# Binding a molybdate transport system regulatory protein

A tyrosine stands at the start of a helix, offering a partner both its aromatic ring and its backbone, with two arginines directly behind it. This is the landmark of our site on the molybdate transport system regulatory protein from Pseudomonadota, possibly represented here by a single domain.

Target sequence: MHRLDLKIRLHCGADIAIGPGKADLLEAIRQTGSISAAARSLGMSYRRAWLLVETMNRCFKEPLVTTLAGGRHGGGTQLTEVGVHVLRRYRDLCDQALAAVQDGLDDLGALLADPTR

Starting minibinder, 92 residues: DKETIKKVEKKKKEIEKVLKKEGLSKEFVVMKSDDGKDYYLDIEDRKTSNSEENKAYAELTLDEDGEVKSFRRIKDKEALKKVLKFVEKLSQ

Here is the predicted structure of the unmutated complex.
């Protein structure tokens, strides 16, 4: 009974273009239509969420998140087509990486102490 | 809109005095929400040096009149007890 916490970060210069936190933020924005609501759901401040979005939009050739006036779907904030693609591809990449290390994880896990102690 | 900005900035300055005294928050920018309803102020130790880190201990929400609407804890921090007392006074 062991759990791997795998954190993959794609860098863009001194910035991180996407990683676990930014992927979670993209998903939360997609589901809520709001940076404000997404930030609350993830336990981060609005300013923090806004800065993460700003960084992602700067790091990619096209913005991942856009704010549109008066949308029918209850908000002005949504993922672009590129944003949806990046989120999907990032999560696929993480799944592939986890699968690739499973044998080593099982071996190392066998050396771990009983977690119920 | 200019009137709203004045009200929010006035409250921000009042909050800054307490935050500086307690060694909290060097970021004094009030941000309007993307849905246009609220204004947010982070309470944190220092400016972040890492864009992935959430440095905020709490978030203060103001309305368009500069009145405190809510206080949301993000991390446990002993100093927040004093900030909570101050926020309660502002909500009277």
């Amino acid at each position: 009974m062991h759990r791997l916490d795998l954190k993959i970060r794609l860098h863009c210069g001194a910035d991180i273009a996407i990683g676990p936190g930014k992927a979670d933020l993209l998903e939360a924005i997609r589901q809520t239509g709001s940076i404000s609501a997404a930030a609350r759901s993830l336990g981060m401040s609005y300013r923090r969420a806004w800065l993460l979005v700003e960084t992602m939009n700067r790091c990619f050739k096209e913005p991942l998140v856009t704010t549109l006036a008066g949308g029918r779907h209850g908000g002005g904030t949504q993922l672009t087509e590129v944003g949806v693609h990046v989120l999907r591809r990032y999560r696929d990449l993480c799944d592939q990486a986890l699968a690739a290390v499973q044998d080593g994880l099982d071996d190392l896990g066998a050396l771990l102490a009983d977690p119920t102690r | 809109d200019k009137e709203t900005i004045k009200k929010v900035e006035k409250k921000k300055k009042e909050i800054e005095k307490v935050l500086k005294k307690e060694g909290l928050s060097k970021e004094f920018v009030v941000m309007k929400s993307d849905d246009g309803k609220d204004y947010y102020l982070d309470i944190e130790d220092r400016k972040t040096s890492n864009s992935e880190e959430n440095k905020a201990y709490a978030e203060l929400t103001l309305d368009e009149d500069g009145e405190v609407k809510s206080f949301r804890r993000i991390k446990d921090k002993e100093a927040l007890k004093k900030v909570l007392k101050f926020v309660e006074k502002l909500s009277q």

Nothing here has been assayed: all structures and all effects on binding are model predictions.

The landmark is target Tyr46, followed by Arg47 and Arg48. The binder meets this region with its strands and the loops between them. Each design edits the current lead, meaning the best binder so far, and is compared with it. Edits always refer to binder positions.

## 1. K55D

Binder Lys55 sits in a loop and has no lasting contact with the target. The K55D variant gains predicted affinity and becomes the current lead.

Asp55 forms a salt bridge with target Arg48, hydrogen-bonds to the side chain and backbone of Ser45, and rests against Met44. A short acid probably suits this spot because it complements an arginine that would repel lysine.

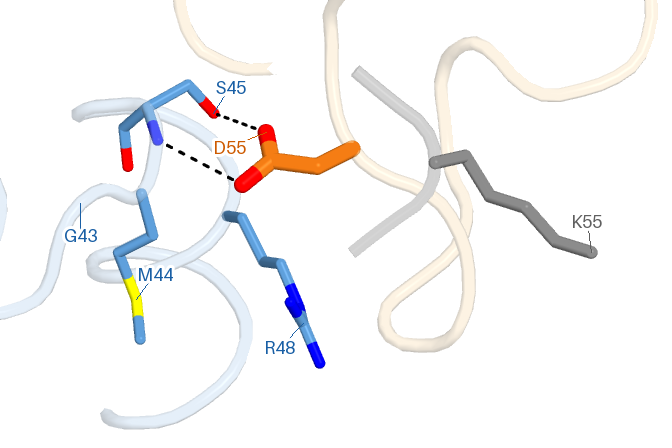
K55D beside target Met44, Ser45 and Arg48, with the old side chain gray, the new one orange and target residues blue. These views use one predicted model apiece and draw its polar contacts as dashes; only those that persist from model to model count as bonds in the text.

## 2. M31E/R72K

Binder Met31, on the first strand, lies against target Tyr46, Arg47 and Trp50. Binder Arg72, on the fourth, leans on target Arg40 and hydrogen-bonds to the Met44 backbone. The model says M31E/R72K greatly weakens the interface, so the lead stands.

Glu31 reaches only Tyr46, while Lys72 keeps the backbone bond but leaves Arg40. Lost packing is a plausible cause, though we cannot divide it between the edits.

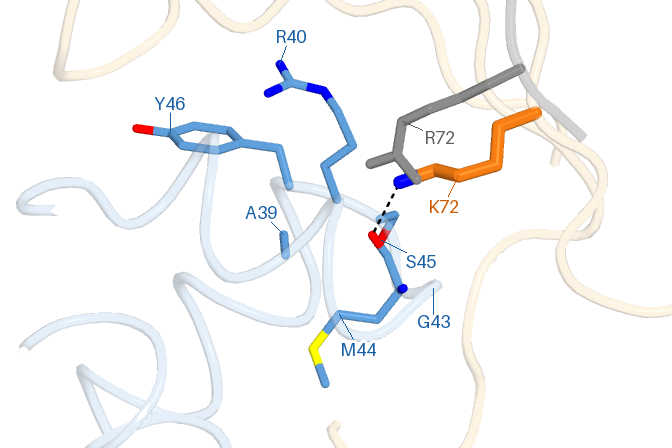
R72K with target Arg40, Met44 and their neighbors.

## 3. K32E/E52Q

Binder Lys32 makes a backbone hydrogen bond with target Tyr46. Binder Glu52, in a loop, forms a salt bridge with target Lys22, hydrogen-bonds to Thr55, touches Leu52 and bonds through its backbone to Arg48. K32E/E52Q appears detrimental to predicted binding and is set aside.

Glu32 only grazes Tyr46. Gln52 preserves the hydrogen bonds but loses the Leu52 contact and, being neutral, the salt bridge. Either edit could be responsible.

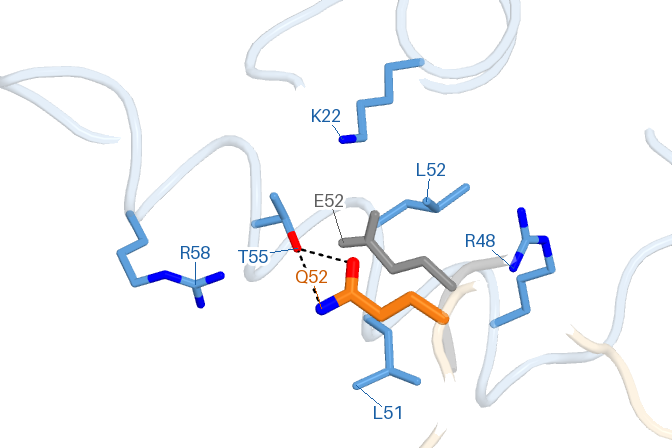
E52Q among target Lys22, Arg48, Leu52 and Thr55.

## 4. S33V/E44I

Binder Ser33 brushes target Ser36 and Tyr46, and binder Glu44, on the second strand, forms a salt bridge with target Arg47. Where S33V/E44I is made, predicted affinity drops steeply, and the lead is unchanged.

The model cannot place this variant reliably, so there are no new contacts to read. Isoleucine cannot balance the charge of Arg47, which may matter, but the valine could also contribute.

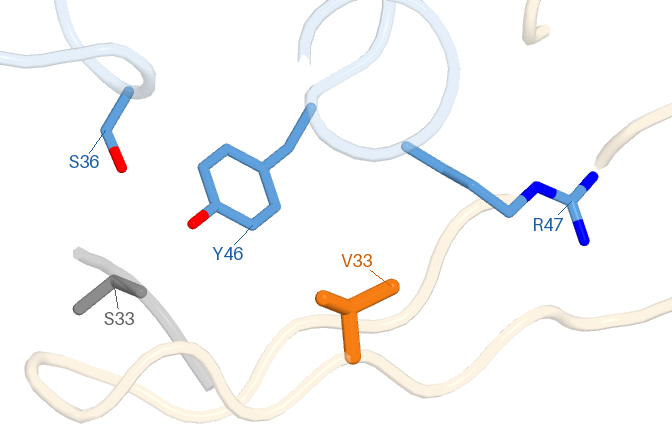
S33V near target Ser36, Tyr46 and Arg47, with the variant laid onto the earlier design's pose.

## 5. D34L/E52M

Binder Asp34 hydrogen-bonds to target Ile35, Ser36 and Thr77, touches Ser34, and makes a backbone bond with Tyr46. Binder Glu52 pairs with target Lys22 and Thr55. In the model, D34L/E52M seems to bind less strongly than the current lead and is dropped.

Leu34 retains the backbone bond and meets target Trp50. Met52 keeps its backbone bond to Arg48 and touches Leu51. The new hydrophobic contacts apparently do not repay the polar ones given up across the pair.

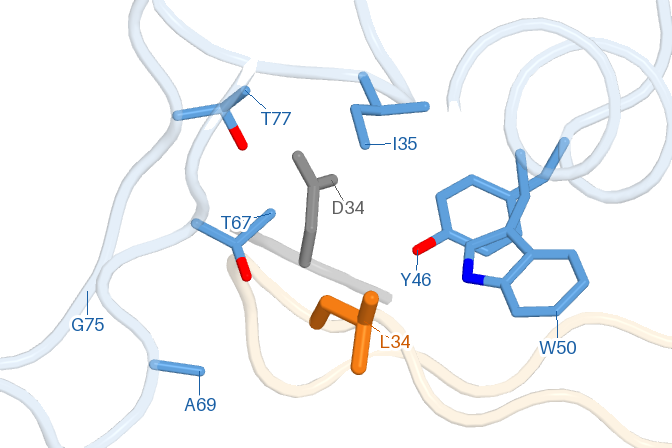
D34L with target Ile35, Tyr46, Trp50 and Thr77.

## 6. D35E

Binder Asp35, on the first strand, touches and hydrogen-bonds to target Ser34. The D35E variant gains affinity in the prediction and joins K55D in the lead.

Glu35 still bonds to Ser34, adds the Ser36 side chain and the backbone of Ile35 and Ser36, and nestles against Ile35 and Tyr46. The extra methylene likely brings the acid within reach of this helix start, where exposed backbone amides welcome negative charge. Meanwhile binder Asp34 gives up its bond to Ile35, and Met31 leaves Tyr46 and Trp50.

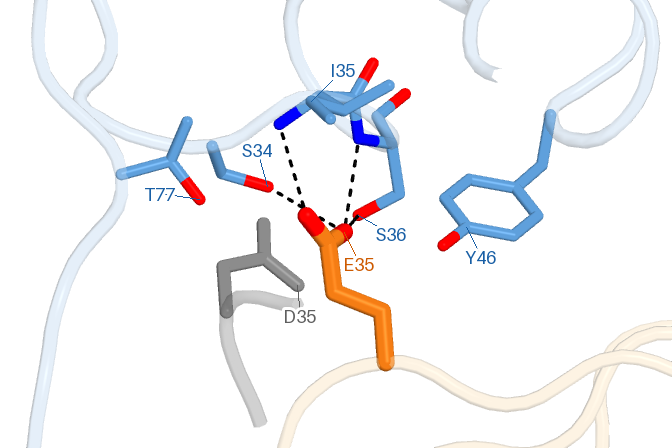
D35E at target Ser34, Ile35, Ser36 and Tyr46, with the old binder laid onto the new pose.

## 7. I74F

Binder Ile74, in a loop, rests on target Ser45. The model says I74F weakens the interface, so isoleucine stays.

Phe74 touches both Met44 and Ser45, and binder Met31 regains Tyr46 and Trp50. However, binder Glu35 no longer lies against Ile35 or Tyr46. The larger ring may shift the binder's seating; an added local contact need not help the whole interface.

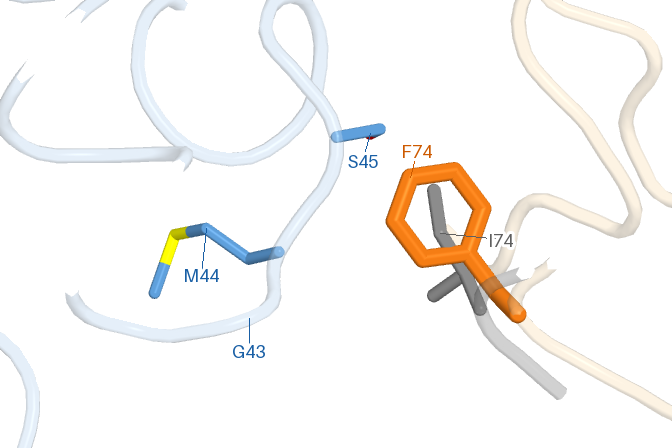
I74F next to target Gly43, Met44 and Ser45.

## 8. D42Y/E44Y

On the second strand, binder Asp42 lightly contacts target Ser45 and Arg47, while binder Glu44 makes its salt bridge with Arg47. D42Y/E44Y appears severely detrimental to modelled binding and is not kept.

No dependable arrangement of the complex emerges. Replacing two acids with bulky rings could both crowd Arg47 and leave its charge unmatched. Design 4 also removed Glu44, but neither design isolates it.

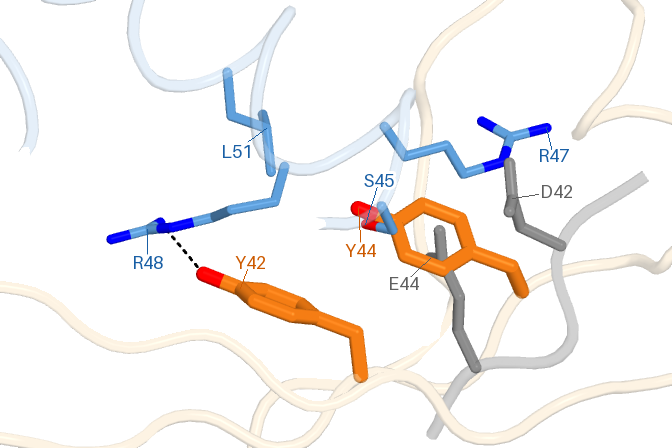
D42Y/E44Y facing target Ser45, Arg47, Arg48 and Leu51.

## 9. M31W

In the current lead, binder Met31 contacts only target Arg47. Where M31W is made, predicted affinity is essentially preserved, and the lead keeps methionine.

Trp31 lies against the same arginine, and binder Asp42 settles against it too. The position seems to have room for a larger hydrophobic side chain, but the ring finds no additional partner.

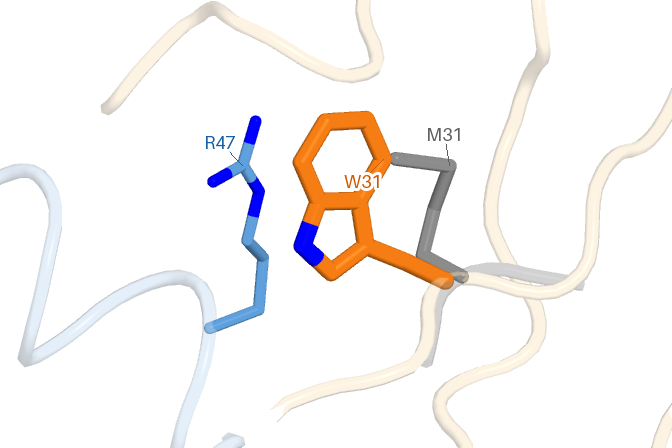
M31W beside target Arg47.

## 10. R72E

Binder Arg72 lies along target Arg40 and hydrogen-bonds to the Met44 backbone. It seems from the model that R72E binds far less strongly than the current lead, so arginine remains.

Glu72 has no persistent target contact, and binder Glu35 loses its packing with Ile35 and Tyr46. An acid might look attractive near Arg40, but it cannot donate a hydrogen bond to a backbone carbonyl. Arginine probably supplies both that donor and a broad packing surface, which lysine in design 2 only partly replaced.

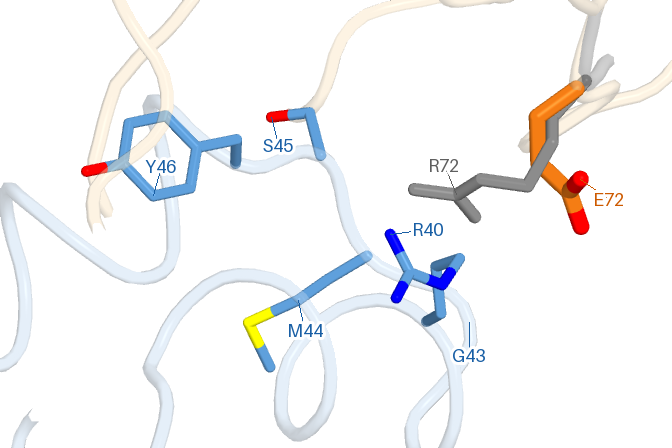
R72E near target Arg40, Gly43 and Met44.

## 11. N50E

Binder Asn50, in a loop, hydrogen-bonds to target Arg47. The N50E variant loses predicted affinity and is discarded.

Glu50 makes only glancing contact with Arg47 and Leu51, and no salt bridge replaces the hydrogen bond. The shorter amide likely has the better geometry here. Placing opposite charges near each other does not ensure that they pair.

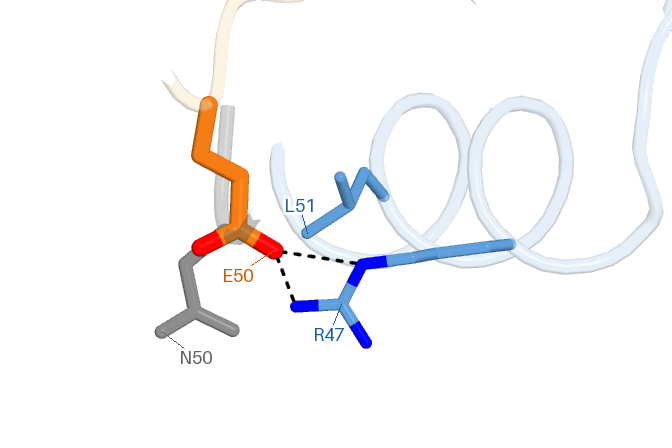
N50E with target Arg47 and Leu51.

## 12. E52D/E59K

Binder Glu52 links target Lys22, Arg48 and Thr55 and lies against Leu51 and Leu52. Binder Glu59, on the third strand, touches target Ser45 and hydrogen-bonds to the Tyr46 backbone. The model says E52D/E59K greatly weakens the interface, and the lead holds.

The docking is too uncertain to interpret. Aspartate may fall short of Lys22, and lysine cannot accept a hydrogen bond from a backbone amide. Both explanations remain conjecture.

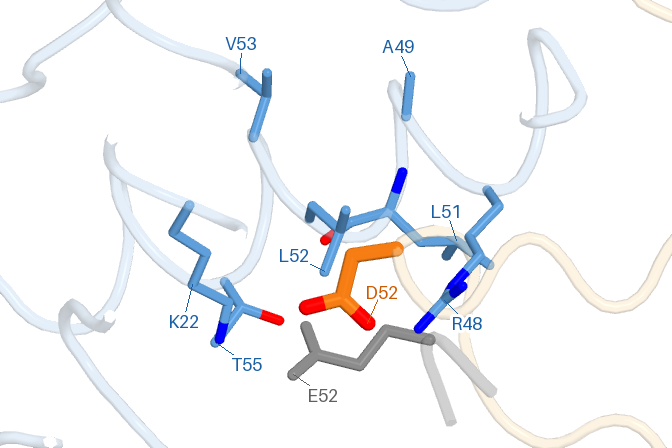
E52D near target Lys22, Arg48, Leu52 and Thr55, with the variant laid onto the earlier design's pose.

## 13. Y40N/E52I

Binder Tyr40, on the second strand, covers target Ser36 and Tyr46 and hydrogen-bonds to Ser36. Binder Glu52 holds its network around target Lys22 and Thr55. Y40N/E52I appears highly detrimental to computed binding and goes no further.

Asn40 touches only Tyr46. Ile52 keeps Leu51 and the backbone bond to Arg48, but loses Lys22, Leu52 and Thr55. Removing the ring, the acid or both could explain the fall.

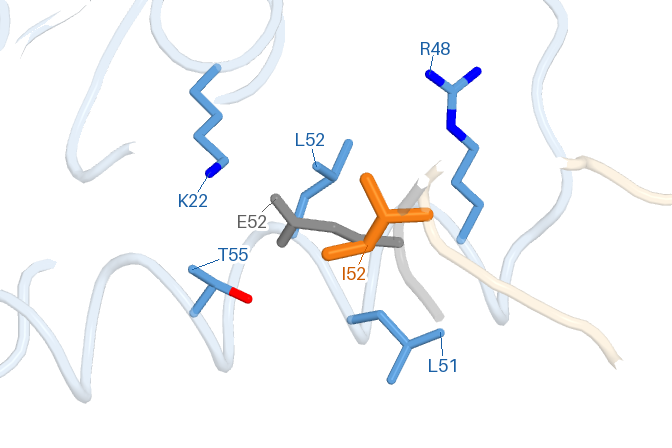
E52I among target Lys22, Arg48, Leu51, Leu52 and Thr55.

## 14. D34A/Y40F

By now, binder Asp34 makes only a backbone hydrogen bond with target Tyr46. Binder Tyr40 lies against target Ser36 and Tyr46 and hydrogen-bonds to the serine. Where D34A/Y40F is made, predicted affinity climbs, and both edits enter the lead.

Ala34 keeps the backbone bond. Phe40 keeps the ring contacts without the hydrogen bond, and binder Glu35 now also presses against Ser36. Shedding an idle acid and a hydroxyl may lower the cost of displacing water, though neither edit can be credited alone.

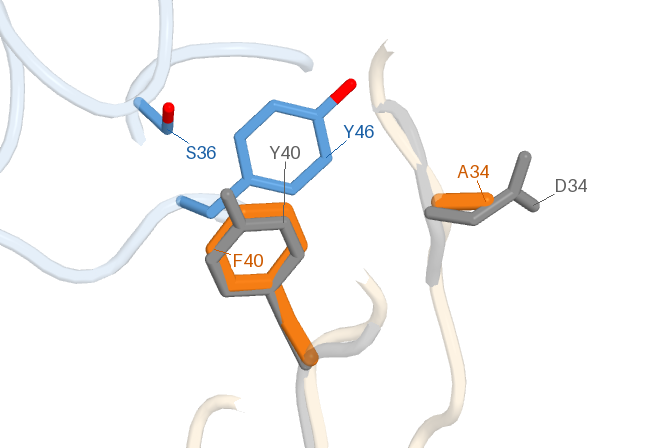
D34A/Y40F at target Ser36 and Tyr46.

## 15. I74F

This edit returns on the updated lead, where binder Ile74 still rests on target Ser45. The model suggests that the I74F variant binds less strongly than the current lead, so it is again left out.

Phe74 adds Met44 as before, but binder Asp55 loses its own contact with Met44, and binder Glu52 leaves Leu51. The ring's bulk may be disturbing contacts elsewhere, although the particular losses differ from design 7.

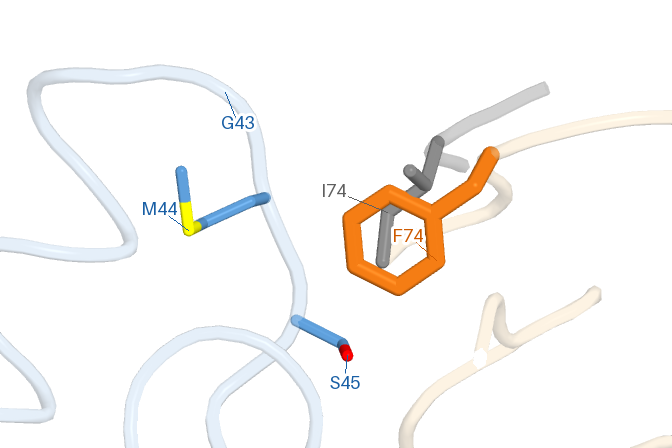
I74F against target Gly43, Met44 and Ser45.

## 16. F40R

Binder Phe40 lays its ring against target Ser36 and Tyr46. The F40R variant loses a great deal of predicted affinity, and phenylalanine is retained.

The model finds no trustworthy placement for this binder. A flexible cation is probably a poor substitute for an aromatic ring, especially facing an arginine-rich surface. Together with designs 13 and 14, this suggests that the ring matters more than hydrogen bonding at this position.

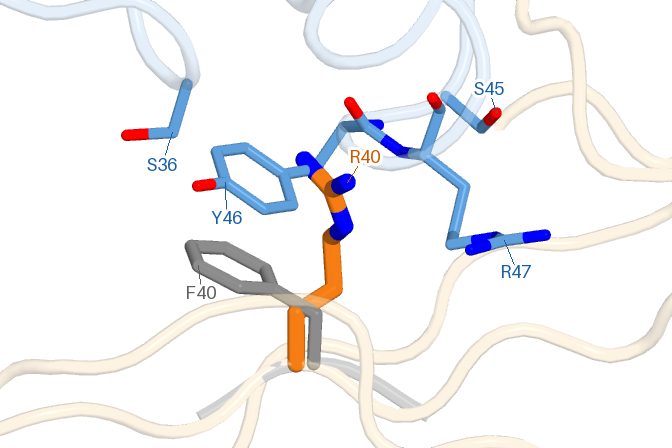
F40R near target Ser36, Tyr46 and Arg47, with the variant laid onto the earlier design's pose.

## 17. N54A

Binder Asn54, in a loop, only skims target Arg48. The model says N54A leaves the interface about as strong as before, and the lead keeps asparagine.

Ala54 has the same faint contact, so the amide seems to contribute little.

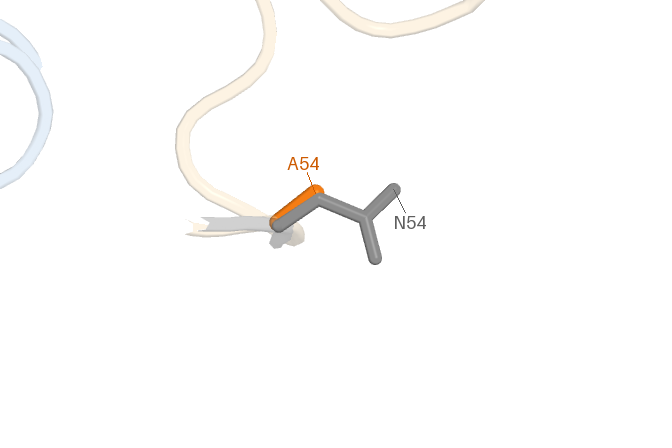
N54A, with no target residue close enough to be drawn.

## What the predictions favor

The best binder is design 14, carrying D34A/D35E/Y40F/K55D. Its interface is modelled with confidence, and it is predicted to bind far better than the starting design.

Final sequence: DKETIKKVEKKKKEIEKVLKKEGLSKEFVVMKSAEGKDYFLDIEDRKTSNSEENDAYAELTLDEDGEVKSFRRIKDKEALKKVLKFVEKLSQ

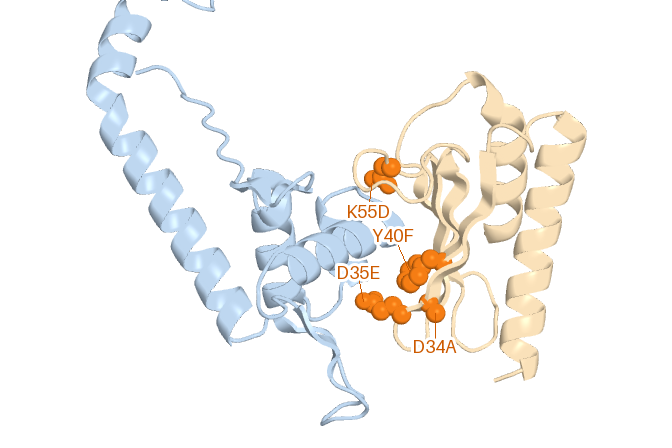
The whole final complex, with the target pale blue, the binder pale orange and side chains that differ from the start as orange spheres.

The predictions favor acids placed precisely at the target's helix starts. Binder position 35 needs glutamate's reach to the Ile35 and Ser36 backbone, and position 55 suits aspartate beside Ser45 and Arg48. Position 40 favors an aromatic ring against target Ser36 and Tyr46, with phenylalanine there and alanine at 34 the best combination tried. Position 72 favors arginine for target Arg40 and the Met44 backbone, and position 50 asparagine for Arg47.

Binder Glu44, Glu52 and Glu59, which engage target Arg47, Lys22 and the Tyr46 backbone respectively, also look worth keeping, although they were changed only alongside other edits. Position 31 tolerates methionine or tryptophan, and position 54 asparagine or alanine.

The model argues against arginine at binder position 40, glutamate at 50 or 72, and phenylalanine in place of Ile74. On this positively charged site, it favors an acid where the side chain can reach a specific partner, and gives no general reward for extra negative charge or bulk.